# Side-chain swaps in a minibinder against GrpE

The target is GrpE from Acidobacteriota, a nucleotide exchange factor for the chaperone DnaK. Its binding site is a largely helical surface that mixes hydrophobic and charged side chains.

Target sequence: MNDTHVHPAAEAAPDDAAQAGDATELDVLRKERDEAADRLLRLQAEFDNYRKRQDRERRELGDHFASELLGEFLPVLDDVERALAAATASSEPVLASHRQGLELIHKQFLELLKRRQVVPIEAVGADFDPNVHQAVGQEVSATHREGEVIEDLRRGYRLGDRLLRPSMVKVATRG

Starting 76-residue binder: SFFEDLDFSGSSEEKIIILLQGFAKFLMKNAGDEEKQKSFKEEAKEFLKEHGLDSDENEKKIDSLYRMIIFLSRDQ

Modelled complex:
Amino acid sequence: MNDTHVHPAAEAAPDDAAQAGDATELDVLRKERDEAADRLLRLQAEFDNYRKRQDRERRELGDHFASELLGEFLPVLDDVERALAAATASSEPVLASHRQGLELIHKQFLELLKRRQVVPIEAVGADFDPNVHQAVGQEVSATHREGEVIEDLRRGYRLGDRLLRPSMVKVATRG
Amino acid sequence: SFFEDLDFSGSSEEKIIILLQGFAKFLMKNAGDEEKQKSFKEEAKEFLKEHGLDSDENEKKIDSLYRMIIFLSRDQ
């Protein structure tokens, strides 16, 4: 009577299954974690792009409001500059007696505009530049460069890099 | 009022410039007190009317100067 030994199939030890986790299971979890991390990085990039776009749009809206306000204000500033020129030339005695006050308020207006990144276009003494000047007259001159701006007839302004209006200028020609 | 201290003589053009100068000075001096600035704007318009200077153009100059100074004074 012979006893037959049946050899039980070896099973993976419970410790292997419970401890480090199955190597295959750990690899799946790492891959899922890496894919989630990639999705997070893409979302972060998309959020950063969205934020940059929103900041740009907010700036552009602010520039639009400033452009509208400037269009309404510039005639006032033009009147002050015209009055200051008349006061300086002493051609109007009442304005001449107010010259220092006109100089002060004109300076204060320009300072306020500058703090908001609104600056006048430099014209007299510059070379004519059709991107920022509008020539409304010419004068023959032997003492100025060809195309030199010799008179600023209406001051132009820019808001940062945005042209709000060109300077209307008289330019020299050698004839 | 503030306008009573101005040397308000000369032509209509000179009067407008002097008024605008005084108005701007007052608005800047009172930055942050919008009730006072708004009240002073109404005083400026009444002063225009008292001197026969209340054309649409001149009232627009008052309004435009007011709005610009209020706008330029904010965020600073």
């Amino acid at each position: 009577m012979n006893d037959t030994h049946v050899h039980p199939a070896a099973e993976a030890a419970p410790d292997d299954a419970a401890q480090a986790g199955d190597a295959t299971e750990l690899d799946v979890l790492r891959k899922e974690r890496d894919e989630a991390a990639d999705r997070l990085l893409r979302l972060q990039a998309e959020f950063d792009n969205y934020r940059k776009r929103q900041d740009r749009e907010r700036r552009e809206l602010g520039d639009h409001f400033a452009s509208e306000l400037l269009g309404e204000f510039l005639p006032v500033l033009d009147d002050v500059e015209r009055a200051l020129a008349a006061a300086t030339a002493s051609s109007e005695p009442v304005l001449a007696s107010h010259r220092q006050g006109l100089e002060l308020i004109h300076k204060q207006f320009l300072e306020l505009l500058k703090r908001r990144q609104v600056v006048p276009i430099e014209a007299v003494g510059a070379d004519f530049d059709p991107n920022v000047h509008q020539a409304v007259g010419q004068e023959v001159s032997a003492t100025h460069r060809e195309g030199e701006v010799i008179e600023d007839l209406r001051r132009g302004y820019r808001l940062g890099d945005r042209l709000l209006r060109p300077s209307m200028v008289k330019v020299a020609t050698r004839g | 009022s503030f306008f009573e201290d101005l040397d308000f003589s000369g032509s209509s053009e000179e009067k407008i410039i002097i008024l605008l100068q005084g108005f701007a000075k007052f608005l800047m001096k009172n930055a942050g007190d919008e009730e006072k600035q708004k009240s002073f704007k109404e005083e400026a318009k009444e002063f225009l009317k008292e001197h026969g200077l209340d054309s649409d153009e001149n009232e627009k100059k008052i309004d435009s100067l007011y709005r610009m100074i209020i706008f330029l004074s904010r965020d600073q």

All structures and outcomes here are computed, and none has been confirmed by experiment.

The binder's first helix lies along target residues D79, A83, L95, H98, I105 and F109. Its third helix covers target L69, E72, F73 and V76 and reaches R116. Swaps always refer to the binder, and each mutant is built on and compared with the running best, initially the starting design.

## M68H

M68H is predicted to weaken binding greatly. The methionine, in the third helix, rests against target L69, L70 and F73, and a polar imidazole probably suits this hydrophobic patch poorly. The mutant cannot be placed reliably on the target and is dropped.

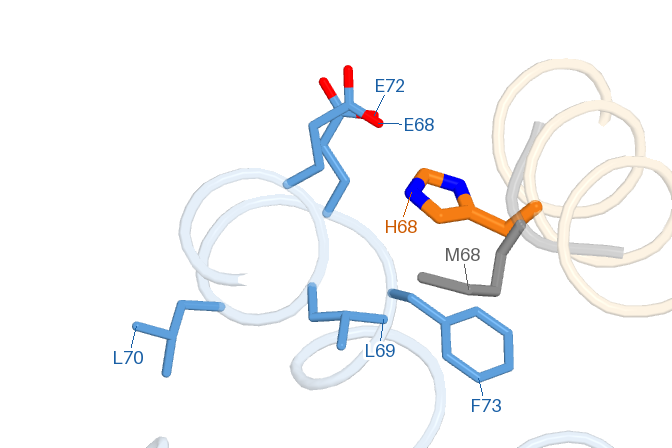
M68H near target L69, L70 and F73, with the old side chain gray, the new one orange and target residues blue. In every panel, a dashed line is a polar contact in that particular model; the discussion ignores those that don't recur across predictions.

## E14A

E14A is expected to help and becomes the running best. The first-helix glutamate sits near the like charge of target E92. Alanine removes that likely repulsion while still touching target L95. Nearby, binder S11 gains a hydrogen bond to E92, and binder D7 and I18 reach target V94 and L95, respectively.

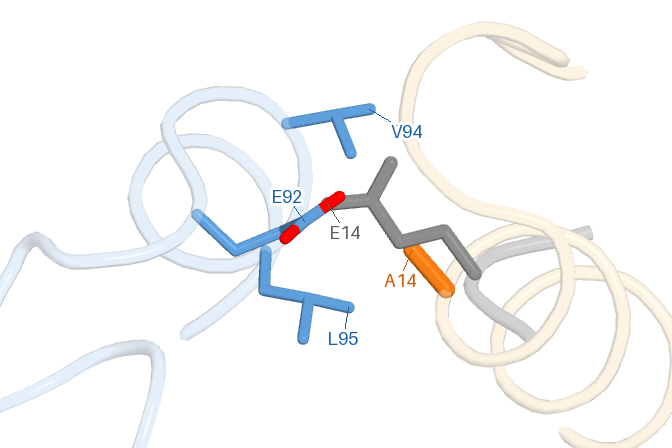
E14A beside target E92, V94 and L95.

## I17V/A24G/M68A/F71W

I17V/A24G/M68A/F71W is predicted to boost binding, and all four swaps are carried forward. Three trim side chains: V17 keeps target D79 and A83 but releases L95 and L102, G24 only grazes I105, and A68 retains just F73. The larger W71 trades target F65 for A66 and L70, keeping L69 and its backbone hydrogen bond to R116. Its indole may cover surface vacated by M68, though no swap can be credited alone.

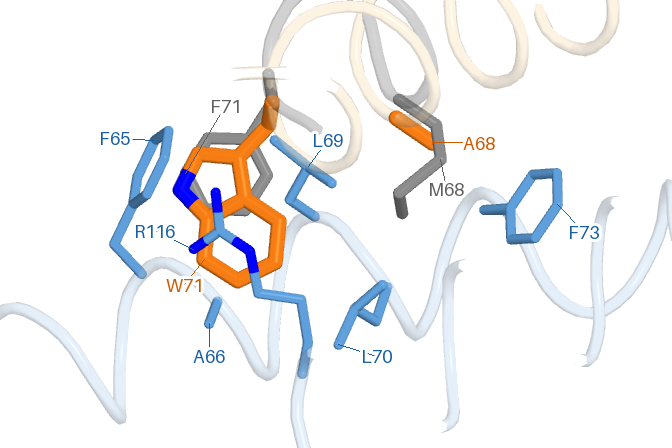
F71W and M68A among target F65, A66, L69, L70, F73 and R116.

## D7E/Q21D/G24K/K25E

D7E/Q21D/G24K/K25E is far inferior by the score and is discarded. Binder E7 leaves target V94 and H98, D21 loses G101 and L102, and E25 finds no lasting partner. Binder K24 hydrogen-bonds to target Q108 and meets F109, but the bond from binder S11 to E92 disappears. Placing charges against a mostly nonpolar stretch may contribute to the decline.

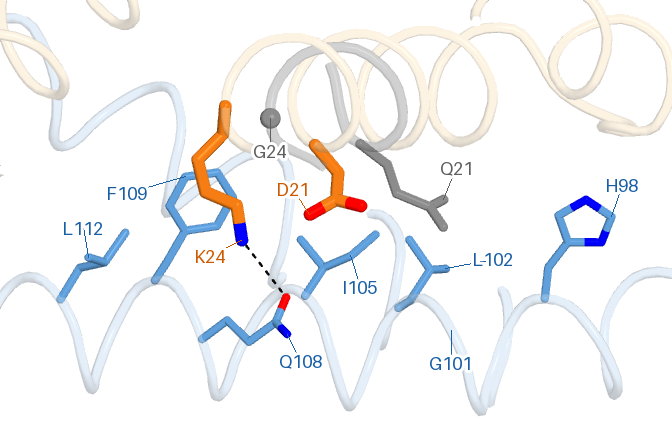
Q21D and G24K facing target H98, G101, L102, I105, Q108 and F109.

## A14V/I18M/L65I/R74E

A14V/I18M/L65I/R74E is expected to hurt, so the running best stands. Binder V14 adds target E92 and V94, but M18 surrenders V94 and L95, and S11 loses its hydrogen bond. Binder I65 exchanges target F109 for V76, while E74 loses the backbone bond to R116. The cost could arise at either end of the interface.

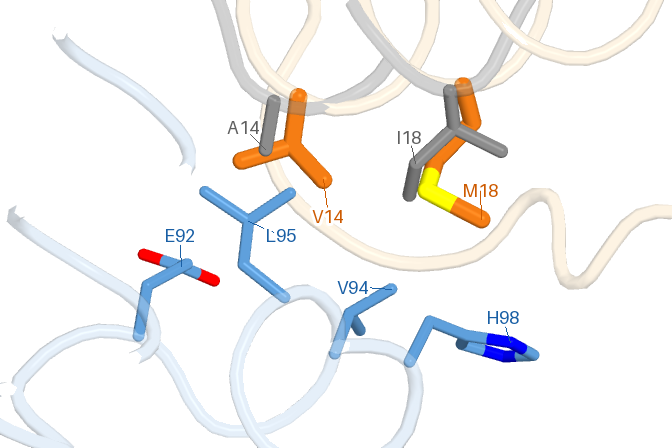
A14V and I18M near target E92, V94, L95 and H98.

## I69V

I69V leaves predicted binding essentially unchanged and is not adopted. The shorter third-helix side chain draws back from target F109, while binder L72 picks up target L70. The missing methyl group appears to matter little.

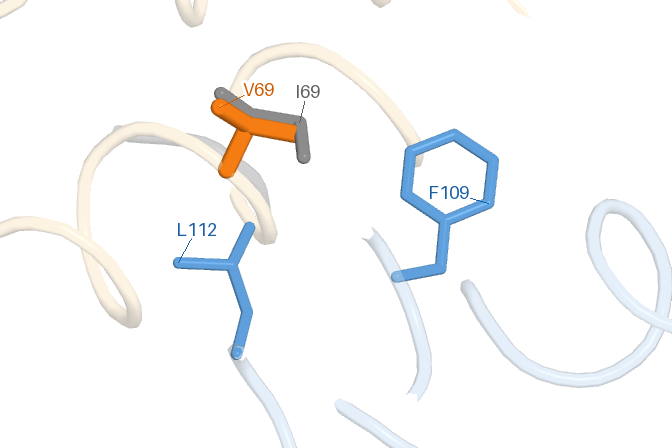
I69V beside target F109 and L112.

## A14K

A14K is predicted to diminish binding sharply and is set aside. Lysine keeps target L95 and forms a salt bridge with E92, yet binder S11 loses its bond to E92 and binder D7 leaves V94 and H98. Since alanine outperforms both glutamate and lysine, small size seems more valuable here than complementary charge, perhaps because it lets the neighboring binder loop settle.

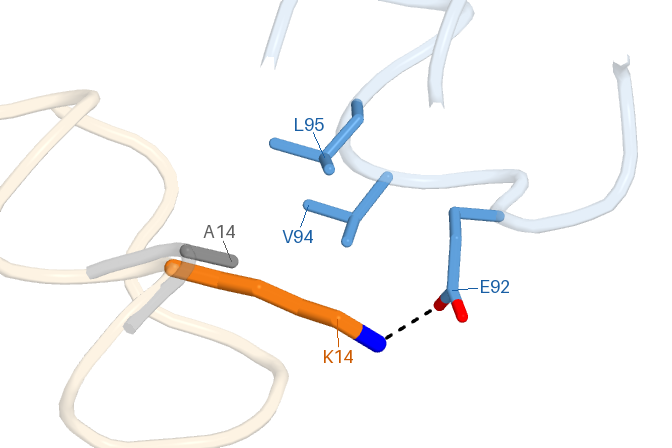
A14K with target E92, V94 and L95.

## A14E/G24A/M28L/A68I

The mutant A14E/G24A/M28L/A68I is inferior by the score and is not retained. Binder A24 regains target F109, and I68 recovers L69 and L70. However, L28 holds only L112, where methionine also reaches I105, Q108 and F109. With glutamate back at position 14, binder D7 and S11 lose their contacts, consistent with the earlier benefit of alanine.

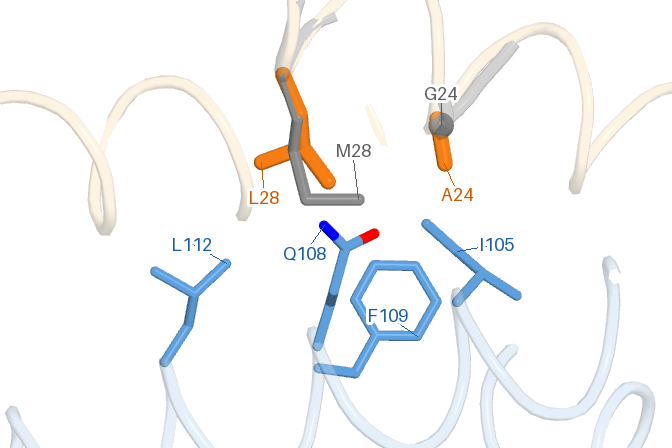
M28L and G24A opposite target I105, Q108, F109 and L112.

## S12P/S64A/A68V/R74S

S12P/S64A/A68V/R74S is expected to make little difference, and the running best stays. Binder position 12 remains clear of the target, A64 touches E72 as serine does, and V68 adds L69. Binder S74 preserves the backbone bond to target R116 and makes a further hydrogen bond to it. These small aliphatic and polar replacements appear tolerated together.

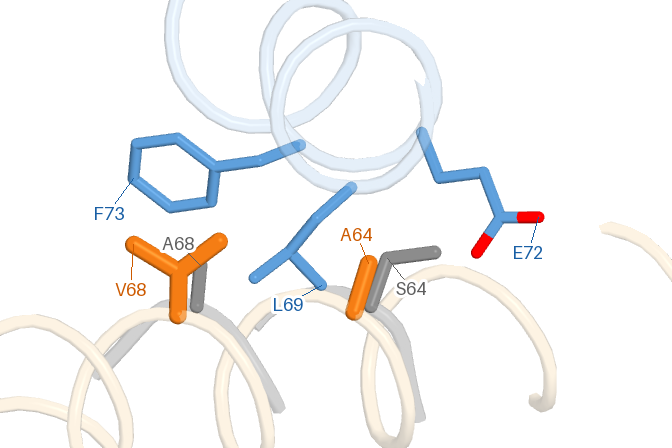
A68V and S64A beside target L69, E72 and F73.

## I18F/H51S/W71F/D75S

A large loss of binding is predicted for I18F/H51S/W71F/D75S, which is dropped. Binder F18 exchanges target V94 and L95 for L102, and F71 gains F65 but loses R116, including the hydrogen bond. Binder positions 51 and 75 have little or no target contact either way, pointing toward the aromatic swaps. Phenylalanine 71 makes that bond in the starting design, however, so its loss depends on context.

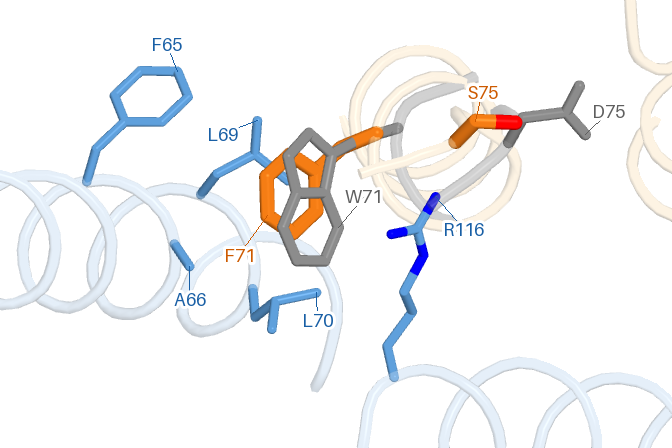
W71F and D75S near target F65, A66, L69, L70 and R116.

## I18F/Q21Y/M28S/A68P

I18F/Q21Y/M28S/A68P is expected to hurt severely and goes no further. No dependable binding arrangement emerges, leaving the causes uncertain. Aromatic rings at binder positions 18 and 21 could crowd target H98 and G101, serine removes hydrophobic bulk facing F109 and L112, and proline may distort the third helix beside F73.

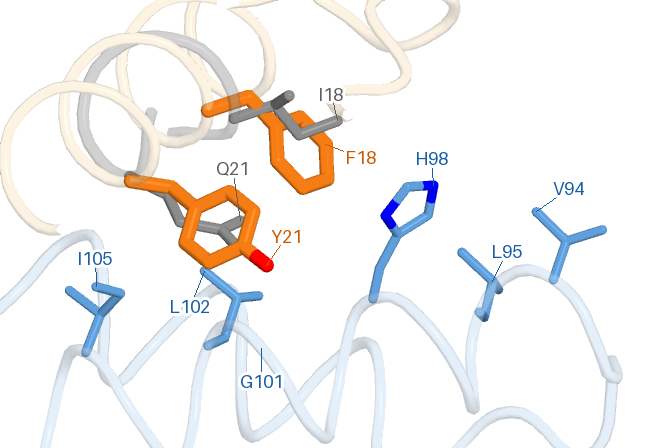
Q21Y and I18F facing target V94, L95, H98, G101, L102 and I105.

## M28I/D56E/S64A/S73T

M28I/D56E/S64A/S73T is predicted to strengthen binding and becomes the running best. Binder I28 releases target I105 but keeps Q108, F109 and L112, while T73 settles against L112, which serine only brushes. Binder E56 stays off the interface, and A64 still meets target E72. A closer hydrophobic fit around L112 is a plausible explanation, though neither branched residue is tested alone.

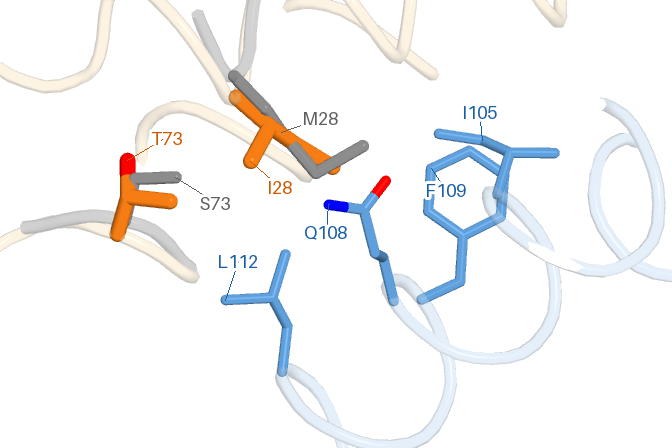
M28I and S73T around target I105, Q108, F109 and L112.

## F23L/F26M/D33N/R74S

By the score, F23L/F26M/D33N/R74S is level with the running best, which it does not replace. Binder positions 23, 26 and 33 make no persistent target contact before or after. Serine 74 again keeps the backbone bond to target R116 and adds another, suggesting that the arginine side chain is dispensable.

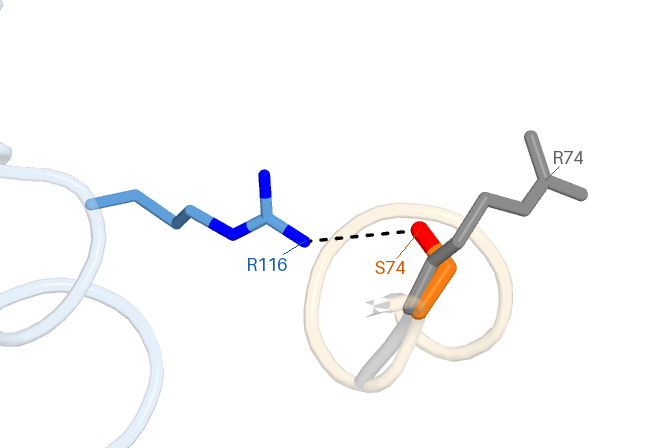
R74S beside target R116.

## L65F

L65F is predicted to weaken binding and is rejected. Phenylalanine retains target F73 and F109 and adds V76, so the contacts do not explain the decline. The rigid ring may fit between the target's aromatics less comfortably than leucine.

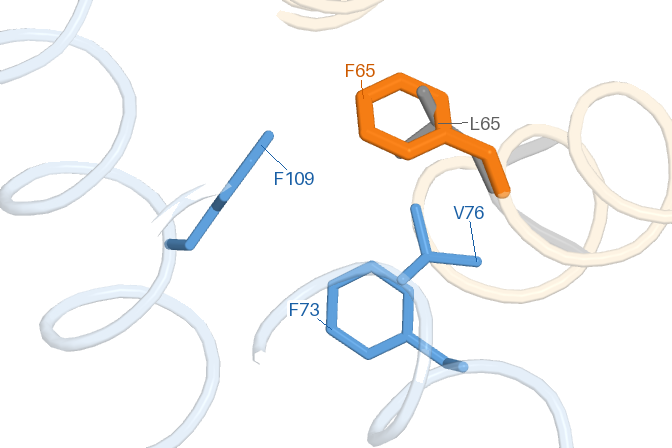
L65F among target F73, V76 and F109.

## I18A/Q21W/R67E/R74M

I18A/Q21W/R67E/R74M is expected to hurt and is not kept. Binder W21 adds target H98 and a hydrogen bond to the G101 backbone, and M74 preserves the bond to R116. Meanwhile, A18 gives up target V94 and L95, and E67 replaces the salt bridge to E72 with a like charge. Lost hydrophobic cover or repulsion could outweigh the gains.

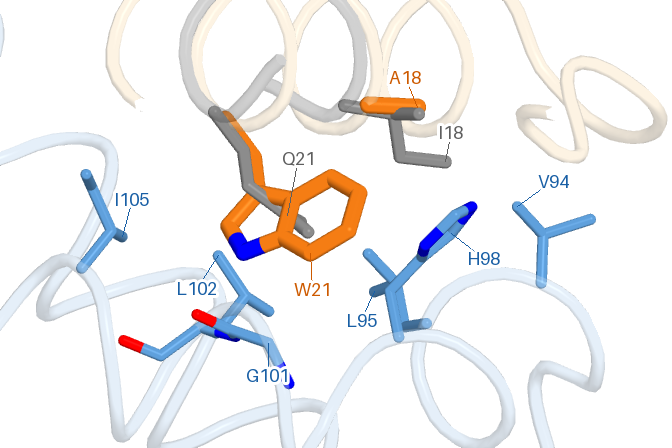
Q21W and I18A opposite target V94, L95, H98, G101, L102 and I105.

## R67Y

R67Y has no appreciable effect on predicted binding and is not carried forward. Tyrosine gives up the salt bridge to target E72 and scarcely reaches L69. That bridge therefore seems to contribute little.

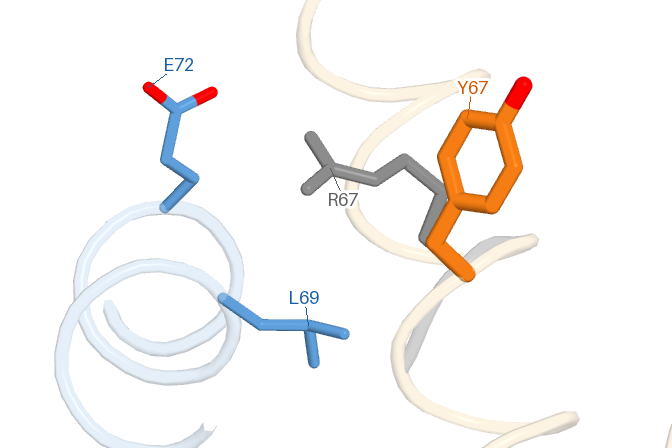
R67Y near target L69 and E72.

## Q21R/I28R/K61R/R67K

Q21R/I28R/K61R/R67K is predicted to diminish binding drastically and is discarded. The model finds no trustworthy complex. The swaps at binder positions 61 and 67 conserve charge opposite target D79 and E72. The likelier trouble comes from arginines 21 and 28, which bring charge to the hydrophobic stretch from target L102 to L112.

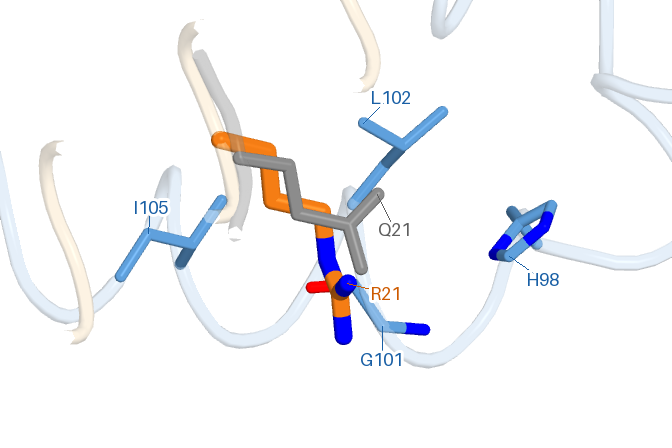
Q21R facing target H98, G101, L102 and I105.

## The final design and what GrpE favors

The overall best carries E14A/I17V/A24G/M28I/D56E/S64A/M68A/F71W/S73T. It is far superior to the start by the score, and its interface is predicted with confidence.

Final sequence: SFFEDLDFSGSSEAKIVILLQGFGKFLIKNAGDEEKQKSFKEEAKEFLKEHGLDSEENEKKIDALYRAIIWLTRDQ

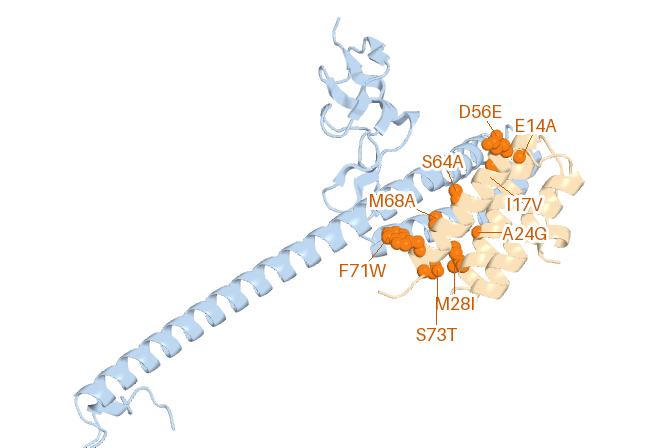
The final complex, with the target pale blue, the binder pale orange and side chains that differ from the start as orange spheres.

Along the binder's first helix, the predictions favor alanine at 14, leaving S11 to bond with target E92. They also support isoleucine at 18 against target V94, L95 and H98, glutamine at 21 over G101, and isoleucine at 28 against F109 and L112, although these positions are varied only in combination.

Along the third helix, they favor leucine at 65 against target F73 and F109, and a small aliphatic residue at 68 paired with tryptophan at 71, which covers L69 and L70. Binder L72 and T73 meet target L112, and the backbone at 71 and 74 bonds to R116. Binder K61 pairs with target D79, but its contribution is never isolated, while the side chains at 67 and 74 allow some variety.

The predictions argue against either charge at binder position 14, phenylalanine at 65, histidine at 68 and, less directly, new charges facing the hydrophobic stretch. An added contact or salt bridge is not enough by itself, as the modelled interface appears to reward side chains that fit without displacing their neighbors.